# Nanobody mutations at the interface with a tyrosine-type recombinase/integrase

Target, a tyrosine-type recombinase/integrase from Gammaproteobacteria: LLGELAVGFDQHPQDCMLALMMLCHGTRAGETRQARWSYLTLGEQGEWFIPAENTKTRCEHRLPLTQQVCVLLERYRAWQSSKGYKGAYMFPARNRG

Starting nanobody, numbered sequentially along the chain: QVQLQESGGGLVQPGGSLRLSCAASGSDDEIYDMGWYRQAPGKQREQVATITRYGYAYYADSVKGRFTISRDNAKNTVYLQMNSLKPEDTAVYYCNADVQDPGGNFYDSWGQGTQVTVSS

Co-folded model of the target and the binder:
């Protein structure tokens, strides 16, 4: 499944990355769309911090990231940069045209 | 903070080749992507190629098939092999690194640039 989403990644990087984060970590769309790059540590001991104010339960989460997800996240960040985006949010609302 | 030093630019005839190198030093901050941008006179700086720590690369359409980016993580060095050069490749080429400080914030580090001139 992750391999199939990774193949589709080249066509729809933002949608695929959003779906992967939600599926891999069991997060809601709202929580996932609020993710900031500064909340992530990538690499061998990858971690995604979700602040309490961004959760429905008002409890912060520190979610482990697998190496495979970290590799895809760095690829996704490189894709964003290639399109001229270096903002704080991982999933910006740029579809509001 | 992370400092970048480019080398390898110069004057070359159309159809020729050059290899740019860029070494990172000066900090233990975490380096993510490295890459190359270029700026021709009177134009905005544009992305040429970037490469992740894991070797995945992105290229501008104008250079695909002619340029190859590579990276040696042990040396914190990125390379750009430029083949089949054209006059429109003439520009100052800048090395870039995407860096995360200990607080989690990202910043860009840029080199001073190296001139590539393609002319007969």
């Amino acid at each position: 499944l992750l391999g199939e989403l990774a193949v589709g990644f080249d066509q729809h990087p933002q949608d695929c990355m959003l779906a992967l984060m939600m599926l891999c970590h069991g997060t809601r769309a709202g929580e996932t769309r609020q993710a900031r790059w500064s909340y992530l540590t990538l690499g061998e001991q990858g971690e995604w911090f979700i602040p309490a104010e961004n959760t429905k339960t008002r409890c912060e989460h520190r979610l482990p990231l697998t190496q495979q997800v970290c590799v895809l996240l760095e690829r996704y960040r490189a894709w964003q940069s290639s399109k001229g985006y270096k903002g704080a949010y991982m999933f910006p609302a740029r579809n509001r045209g | 903070q992370v400092q970048l030093q480019e080398s390898g630019g110069g004057l070359v005839q159309p159809g020729g080749s050059l290899r740019l190198s860029c070494a990172a030093s000066g900090s233990d901050d975490e380096i993510y992507d490295m890459g190359w941008y270029r700026q021709a006179p009177g134009k905005q700086r544009e992305q040429v190629a970037t490469i992740t720590r894991y070797g995945y690369a992105y290229y501008a359409d104008s250079v695909k098939g002619r340029f190859t980016i590579s990276r040696d993580n042990a040396k914190n060095t990125v390379y750009l092999q430029m083949n089949s050069l054209k006059p429109e490749d003439t520009a100052v080429y800048y090395c870039n690194a995407d860096v995360q400080d200990p607080g989690g914030n990202f910043y860009d580090s840029w080199g001073q640039g190296t001139q590539v001139t393609v002319s007969s």

All structures and binding outcomes here were predicted by computation, and none was measured.

## CDR2 and the target's helical face

The first mutant changed nanobody Tyr58 to Asn and Asp98 to Thr. Tyr58 had hydrogen-bonded to the backbone of target Arg75 and lain against target Ala78, Trp79 and Ser82, while Asp98 in CDR3 formed a salt bridge with target Arg77. Predicted binding was sharply down, and the mutant could not be placed reliably. Losing the ring, the charge pair or both could have been responsible.

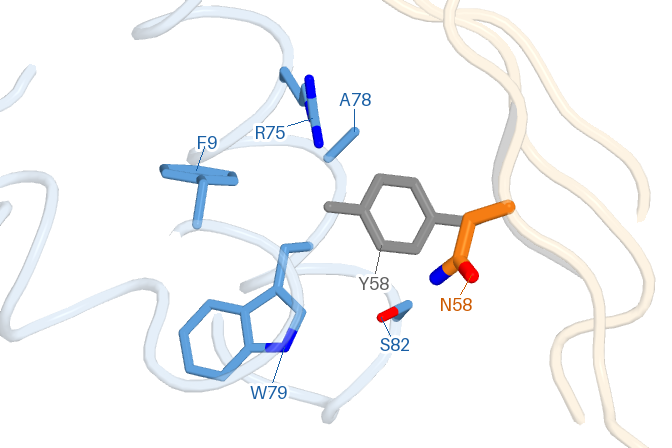
Tyr58 to Asn overlaid on the parent's pose near target Arg75, Ala78, Trp79 and Ser82, with the old side chain gray, the new one orange and target residues blue. Dashes in these pictures mark polar contacts in a single prediction; the text goes by what most predictions agree on, which may be fewer bonds.

Arg53 to Ser changed a CDR2 residue that formed a salt bridge with target Glu74. The mutant was predicted to be a far weaker binder than the parent, still the starting design. No dependable complex emerged. Serine is short and neutral, so it probably could not replace the charge pair.

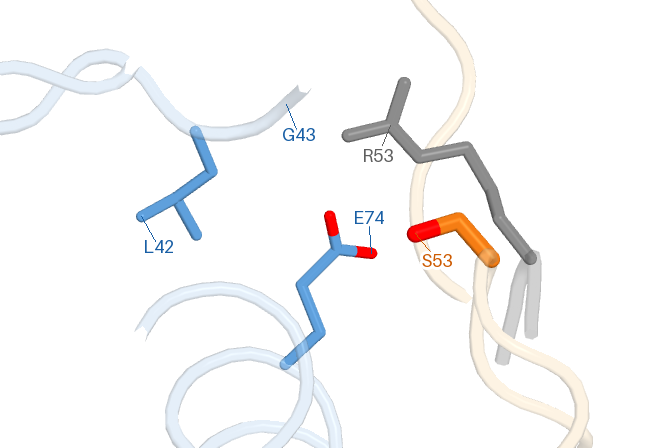
Arg53 to Ser on the parent's pose, near target Leu42, Gly43 and Glu74.

Tyr56 to Trp enlarged a CDR2 ring that rested on target Arg75. The mutation made essentially no difference to computed binding and was not kept. Tryptophan lay against the same arginine, suggesting that the larger ring found nothing more to grip.

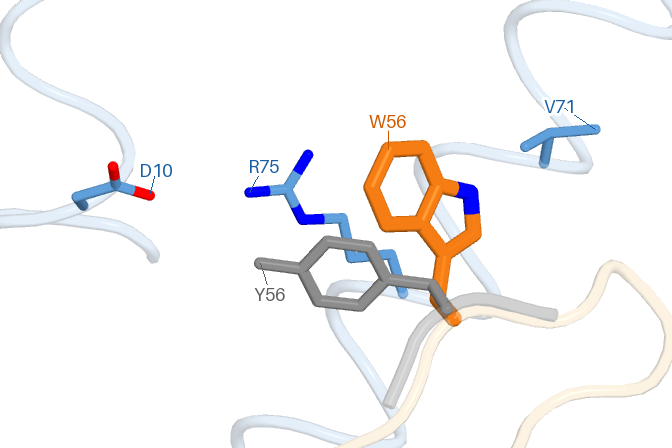
Tyr56 to Trp beside target Asp10, Val71 and Arg75.

## CDR3 around target Trp37 and Lys86

Gln100 to Trp and Phe106 to Leu came together in CDR3. Gln100 had hydrogen-bonded to the backbone of target Leu40, and Phe106 had packed against target Trp37 and Arg77. The modelled interaction lost much of the parent's strength, and its geometry was uncertain. A bulky indole may have been a poor substitute for the amide, and leucine for the ring.

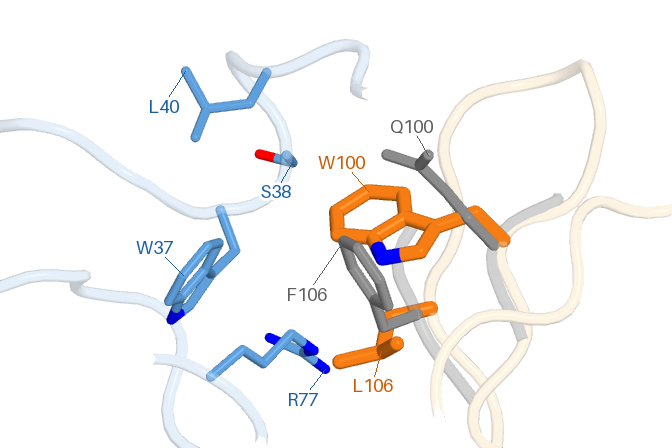
Gln100 to Trp and Phe106 to Leu on the parent's pose, with target Trp37, Ser38, Leu40 and Arg77.

Asn96 to Met replaced a CDR3 residue that only grazed target Lys86. The prediction was that binding went down. The mutant had no well-defined placement, and so faint an original contact did not explain the loss.

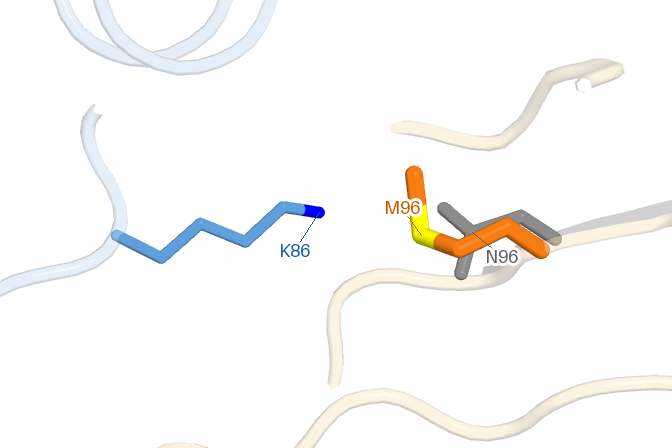
Asn96 to Met beside target Lys86.

Thr50 to Arg in CDR2 was paired with Asn96 to Gly. Thr50 had no consistent target partner, and Asn96 had only its light touch on target Lys86. This mutant was computed to be a weaker binder than the parent, with no trustworthy structure. Arginine may have crowded the interface, or glycine may have loosened the base of CDR3, but the contacts did not settle the question.

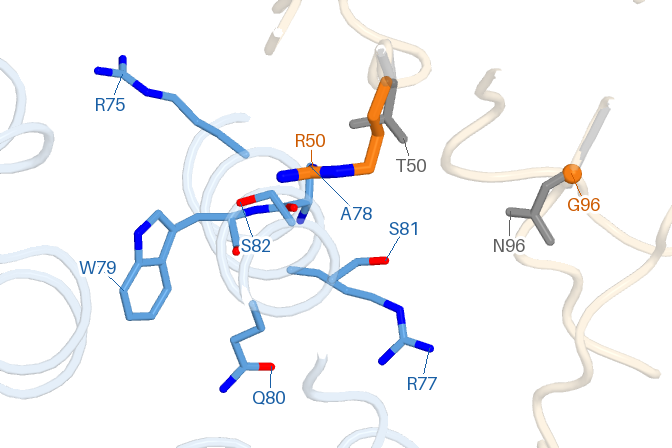
Thr50 to Arg and Asn96 to Gly on the parent's pose, with target Arg75, Ala78, Ser81 and Ser82.

## CDR1 and CDR2 near target Leu42 and Glu74

Tyr32 to Asn and Tyr56 to Leu replaced nanobody rings that lay against target Leu42 and Arg75, respectively. The pair was predicted to impair binding severely, and no clear binding mode remained. The smaller side chains may have given up useful packing, although neither mutation was tested alone.

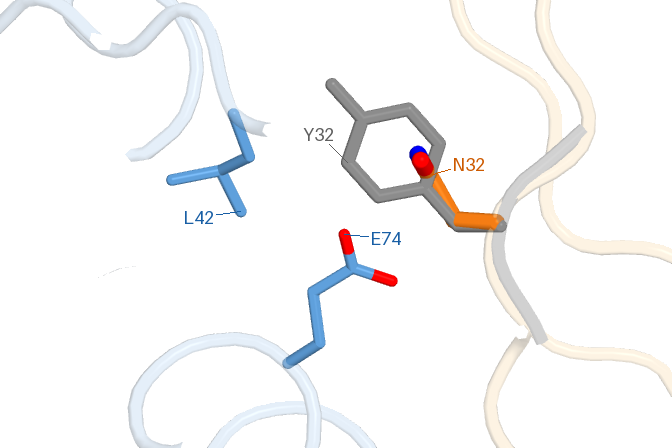
Tyr32 to Asn on the parent's pose, near target Leu42 and Glu74.

Arg53 to Thr again changed the nanobody's salt-bridge partner for target Glu74. The predicted interaction lost a great deal of strength against the parent, and the complex could not be modelled with confidence. As with serine, a small hydroxyl side chain apparently could not hold the starting arrangement together.

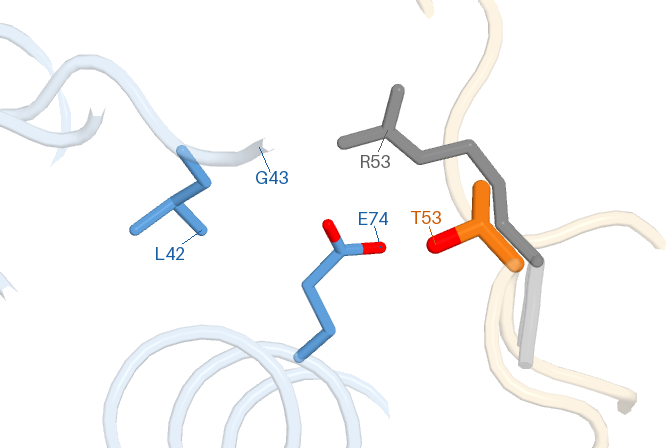
Arg53 to Thr on the parent's pose, near target Leu42, Gly43 and Glu74.

Tyr32 to His and Arg53 to Phe altered the nanobody residues touching target Leu42 and Glu74, respectively. Predicted binding was about flat, and the parent was retained. The mutant sat differently on the target, with His32 against target Gly26 and Phe53 lacking a regular partner. The tie therefore probably reflected another way of docking and did not show that Arg53 was dispensable in the original one.

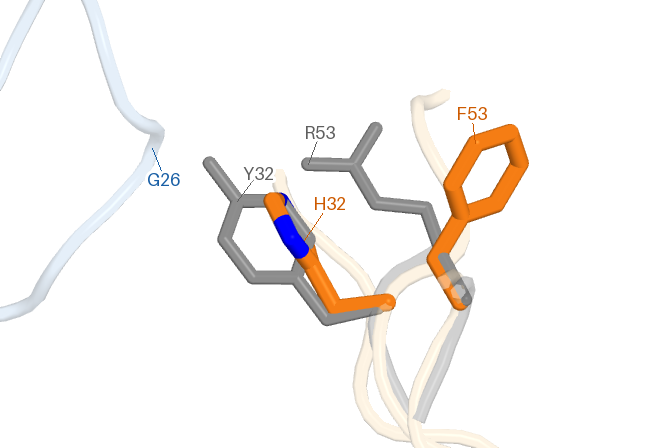
Tyr32 to His and Arg53 to Phe, with the parent overlaid on the mutant's pose and target Gly26 drawn.

## CDR3 beside target Trp37 and Ser38

Phe106 to Leu was next made alone, at the nanobody position packed against target Trp37 and Arg77. The mutant was predicted to be a weaker binder than the parent, and its placement was unresolved. A flat ring probably suited the indole and guanidinium groups better than a branched chain did. The loss was smaller than when Gln100 to Trp accompanied it, suggesting that the tryptophan had added its own cost.

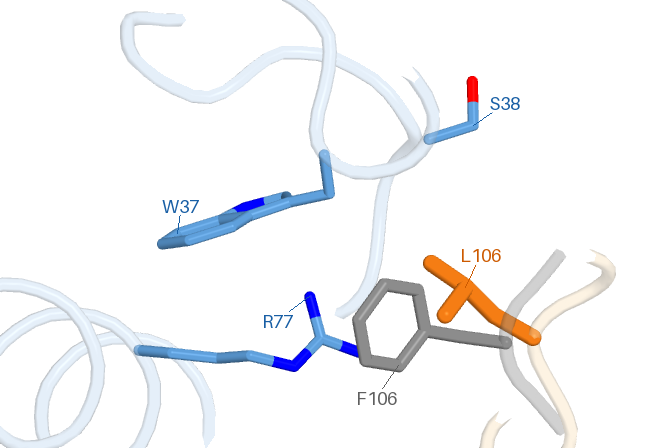
Phe106 to Leu on the parent's pose, with target Trp37, Ser38 and Arg77.

Gly104 to Arg put a long, charged side chain where CDR3 had only brushed target Ser38. The mutation was predicted to improve binding, and this mutant became the parent. Arg104 packed against target Ser38 and hydrogen-bonded to its backbone, while nanobody Tyr32 gained a hydrogen bond to the backbone of target Leu42. These additions apparently outweighed any repulsion from nearby target Arg62.

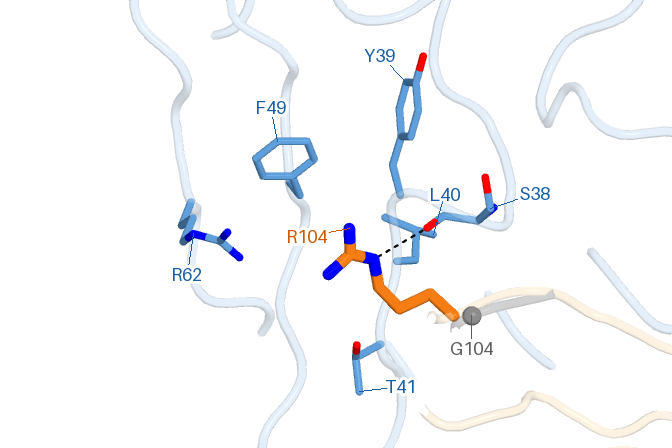
Gly104 to Arg with target Ser38, Leu40, Thr41 and Arg62.

## CDR1 and CDR2 along target Val71 to Ala78

Tyr54 to Leu changed a CDR2 residue that lay on target Val71 and Glu74 and hydrogen-bonded to the latter. The modelled interaction lost strength against the new parent, and no reliable structure was obtained. Leucine has neither the ring nor the hydroxyl, and either could have mattered on this partly polar surface.

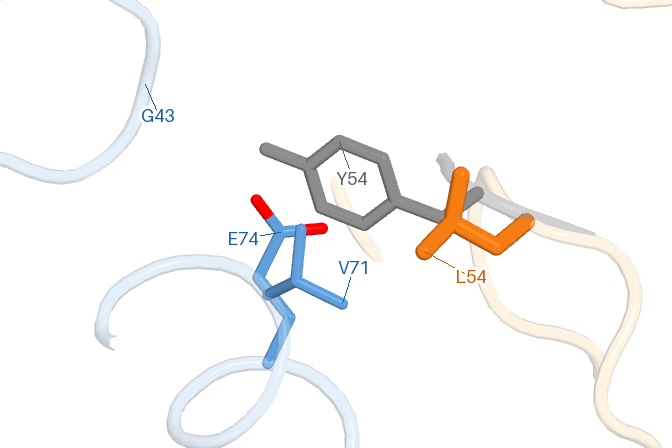
Tyr54 to Leu near target Gly43, Val71 and Glu74.

Asp33 to Val in CDR1 came with Tyr56 to Phe in CDR2. Asp33 had rested on target Ala78, and Tyr56 on target Arg75. Predicted binding was up, and both mutations were carried forward. Val33 still met target Ala78, and Phe56 touched target Val71 as well as Arg75. Nanobody Thr52 and Arg53 gained contacts with target Glu74, and Asp98 with target Arg77, although Tyr54 and Arg104 lost their hydrogen bonds. Valine plausibly suited alanine's methyl group better than a carboxylate had, but the effects of the two mutations could not be separated.

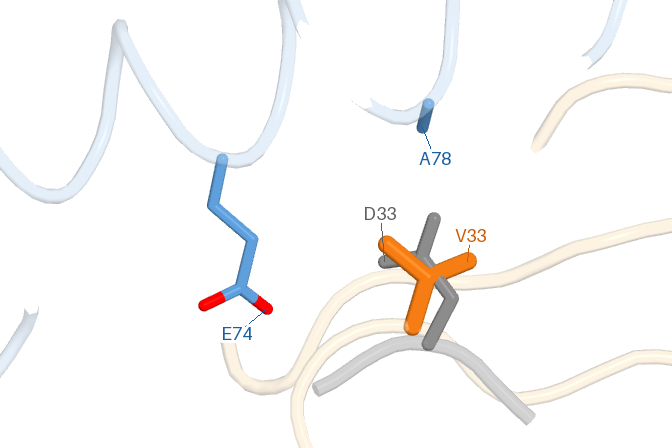
Asp33 to Val beside target Glu74 and Ala78.

Glu30 to Arg and Tyr32 to Val were combined in CDR1. Glu30 had made no lasting contact, whereas Tyr32 had packed against target Leu42 and Glu74 and hydrogen-bonded to the leucine's backbone. The mutant was computed to be a stronger binder than the parent and replaced it.

Arg30 formed a salt bridge with target Glu74 and lay along target Leu42 and Gly43, while Val32 kept the tyrosine's packing partners without its hydrogen bond. Nanobody Gln100 and Arg104 gained hydrogen bonds to the target backbone at Leu42 and Ser38, while nanobody Thr52 and Arg53 gave up contacts. Reversing a charge near an acidic target residue was a plausible benefit, and valine may have made room for the arginine, but neither mutation was isolated.

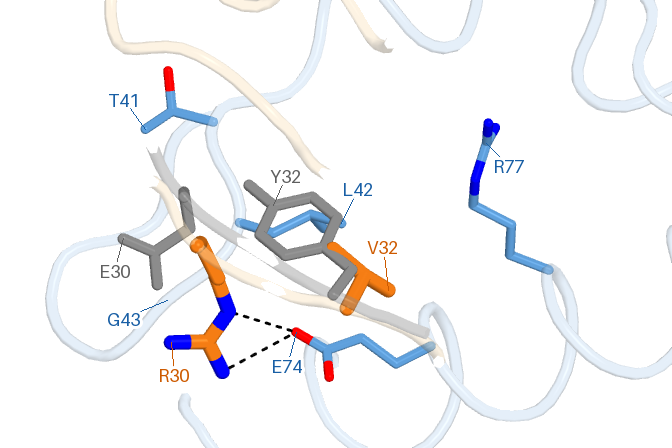
Glu30 to Arg and Tyr32 to Val with target Leu42, Gly43, Glu74 and Arg77.

Thr52 to Ser removed a methyl group from a CDR2 residue in marginal contact with target Glu74, Arg75 and Ala78. The mutation was predicted to improve binding and was kept. Ser52 touched the target just as lightly, but nanobody Val33 now reached target Arg77. Nanobody Thr50 also hydrogen-bonded to the backbone of target Ala78 and packed against target Ser81. The smaller residue may have let its neighbours settle closer to the helix.

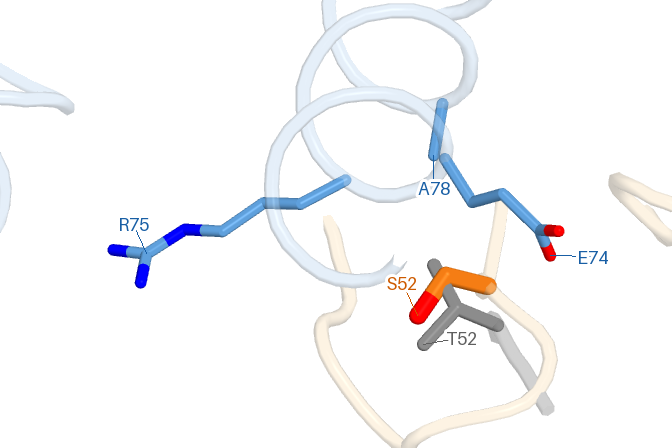
Thr52 to Ser beside target Glu74, Arg75 and Ala78.

## The surface from target Arg75 to Lys86

Phe56 to Tyr restored a hydroxyl to the nanobody ring lying on target Arg75, while Asp98 to Leu replaced the residue that packed and paired its charge with target Arg77. The predicted interaction lost much of the parent's strength, leaving no credible arrangement. Earlier parents had accommodated Tyr56, so the missing salt bridge was the likelier cause. That reading fitted the mutant containing Asp98 to Thr, though Asp98 was never changed alone.

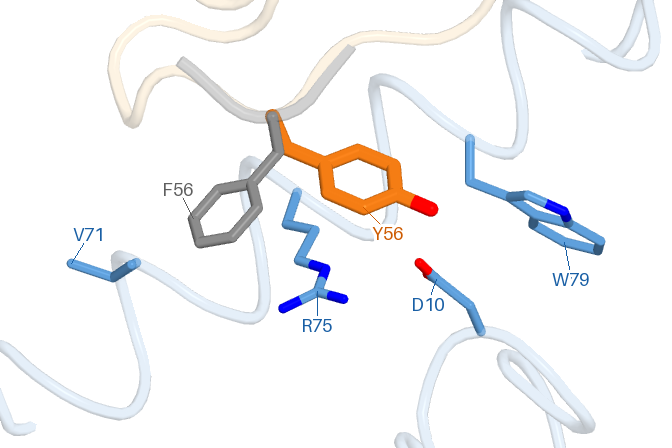
Phe56 to Tyr on the parent's pose, with target Asp10, Val71, Arg75 and Trp79.

Tyr58 to Leu changed a CDR2 residue that by now hydrogen-bonded to target Asp10 and Arg75 and packed against both, along with target Ala78, Trp79 and Ser82. Computed binding was down. Leu58 reached only target Ala78 and Trp79. The recently gained contacts of nanobody Val33 and Thr50 also disappeared, although Asp98 picked up a salt bridge with target Lys86. Hydrophobic bulk alone seemed unable to replace tyrosine's reach and hydrogen bonding.

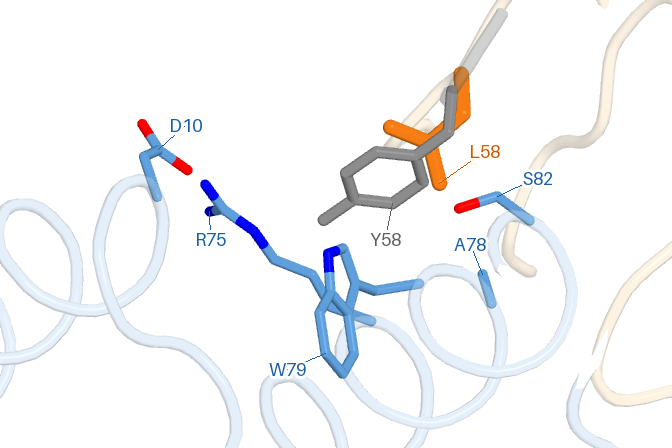
Tyr58 to Leu among target Asp10, Arg75, Ala78, Trp79 and Ser82.

Ser52 to Arg and Phe106 to Arg added positive charge to CDR2 and CDR3. Ser52 had skimmed target Glu74, Arg75 and Ala78, and Phe106 had nestled against target Trp37, Leu42 and Arg77. The mutant was predicted to be a far weaker binder than the parent and could not be positioned with any certainty. Arginine may have been too large at position 52, and at 106 it would have brought a like charge toward target Arg77.

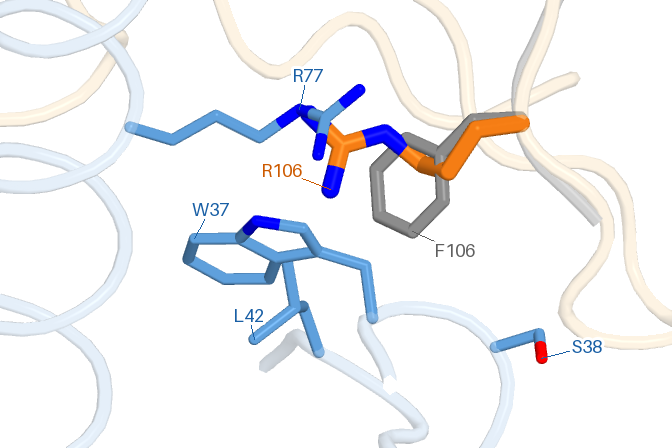
Phe106 to Arg on the parent's pose, with target Trp37, Ser38, Leu42 and Arg77.

Val33 to Gln in CDR1 accompanied Asp108 to Tyr in CDR3. Val33 had packed against target Arg77 and Ala78, and Asp108 had formed a salt bridge with target Lys86. The pair was predicted to impair binding and was not kept. Gln33 still touched target Ala78 and hydrogen-bonded to target Ser81, but no longer reached Arg77. Tyr108 lay against the lysine without pairing with its charge. Nanobody Thr50 lost its hold on target Ala78 and Ser81, and Tyr58 its hydrogen bond to target Asp10. Either the longer residue at 33 or the lost charge could have been responsible.

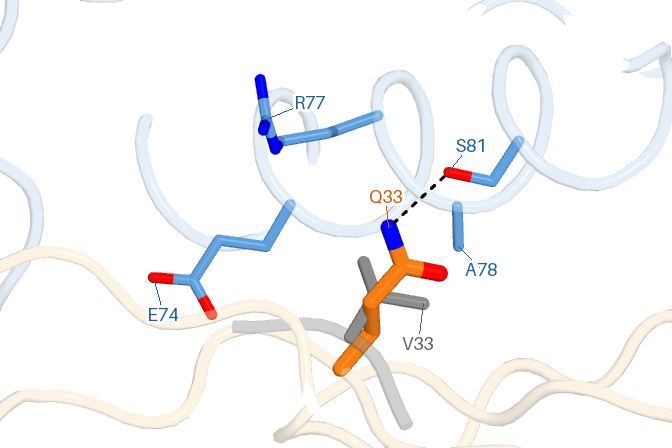
Val33 to Gln near target Glu74, Arg77, Ala78 and Ser81.

## The whole interface

The best design carried Glu30 to Arg, Tyr32 to Val, Asp33 to Val, Thr52 to Ser, Tyr56 to Phe and Gly104 to Arg. It was predicted to bind far better than the starting nanobody, with a confidently modelled interface.

Final nanobody: QVQLQESGGGLVQPGGSLRLSCAASGSDDRIVVMGWYRQAPGKQREQVATISRYGFAYYADSVKGRFTISRDNAKNTVYLQMNSLKPEDTAVYYCNADVQDPGRNFYDSWGQGTQVTVSS

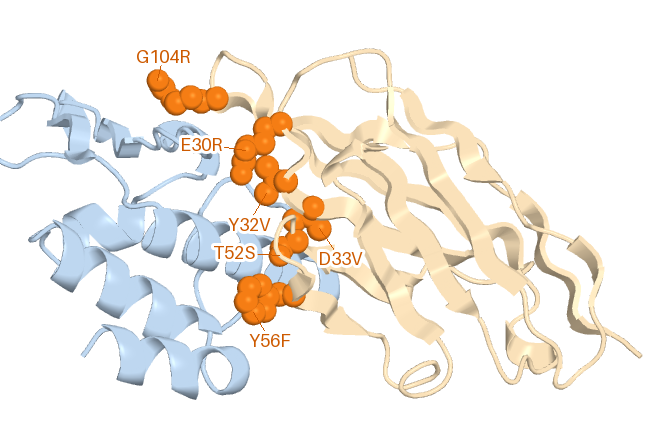
The final complex, with the target pale blue, the nanobody pale orange and the side chains that differ from the start as orange spheres.

The predictions favored a binder that laid aromatic side chains along the target's helical face. Nanobody Tyr54 covered target Val71 and Glu74, Tyr58 reached from target Arg75 to Ser82, and Phe106 met target Trp37, Leu42 and Arg77. Leucine was disfavored at each of these positions, while position 56 accepted several kinds of ring. Among the rings, the favored design had compact residues, with valines at 32 and 33 and serine at 52.

The predictions also favored complementary charges, with nanobody Asp98 facing target Arg77, Asp108 facing target Lys86, and an arginine facing target Glu74. Arg53 filled that last role at the start and Arg30 at the end. Long hydrogen-bond donors, nanobody Gln100 and Arg104, suited the target backbone from Ser38 to Leu42. The evidence for positions 30, 32, 33, 98, 100 and 108 came only from paired mutations and was less direct.

The changes to avoid, according to the predictions, were stripping the rings from nanobody positions 54, 58 and 106, leaving target Glu74 without a positive partner, and replacing nanobody Asn96, which hydrogen-bonded to target Lys86 in the final model. Mutants that neutralized Asp98 or Asp108, or put arginine at the small positions 50 or 52, were disfavored as well.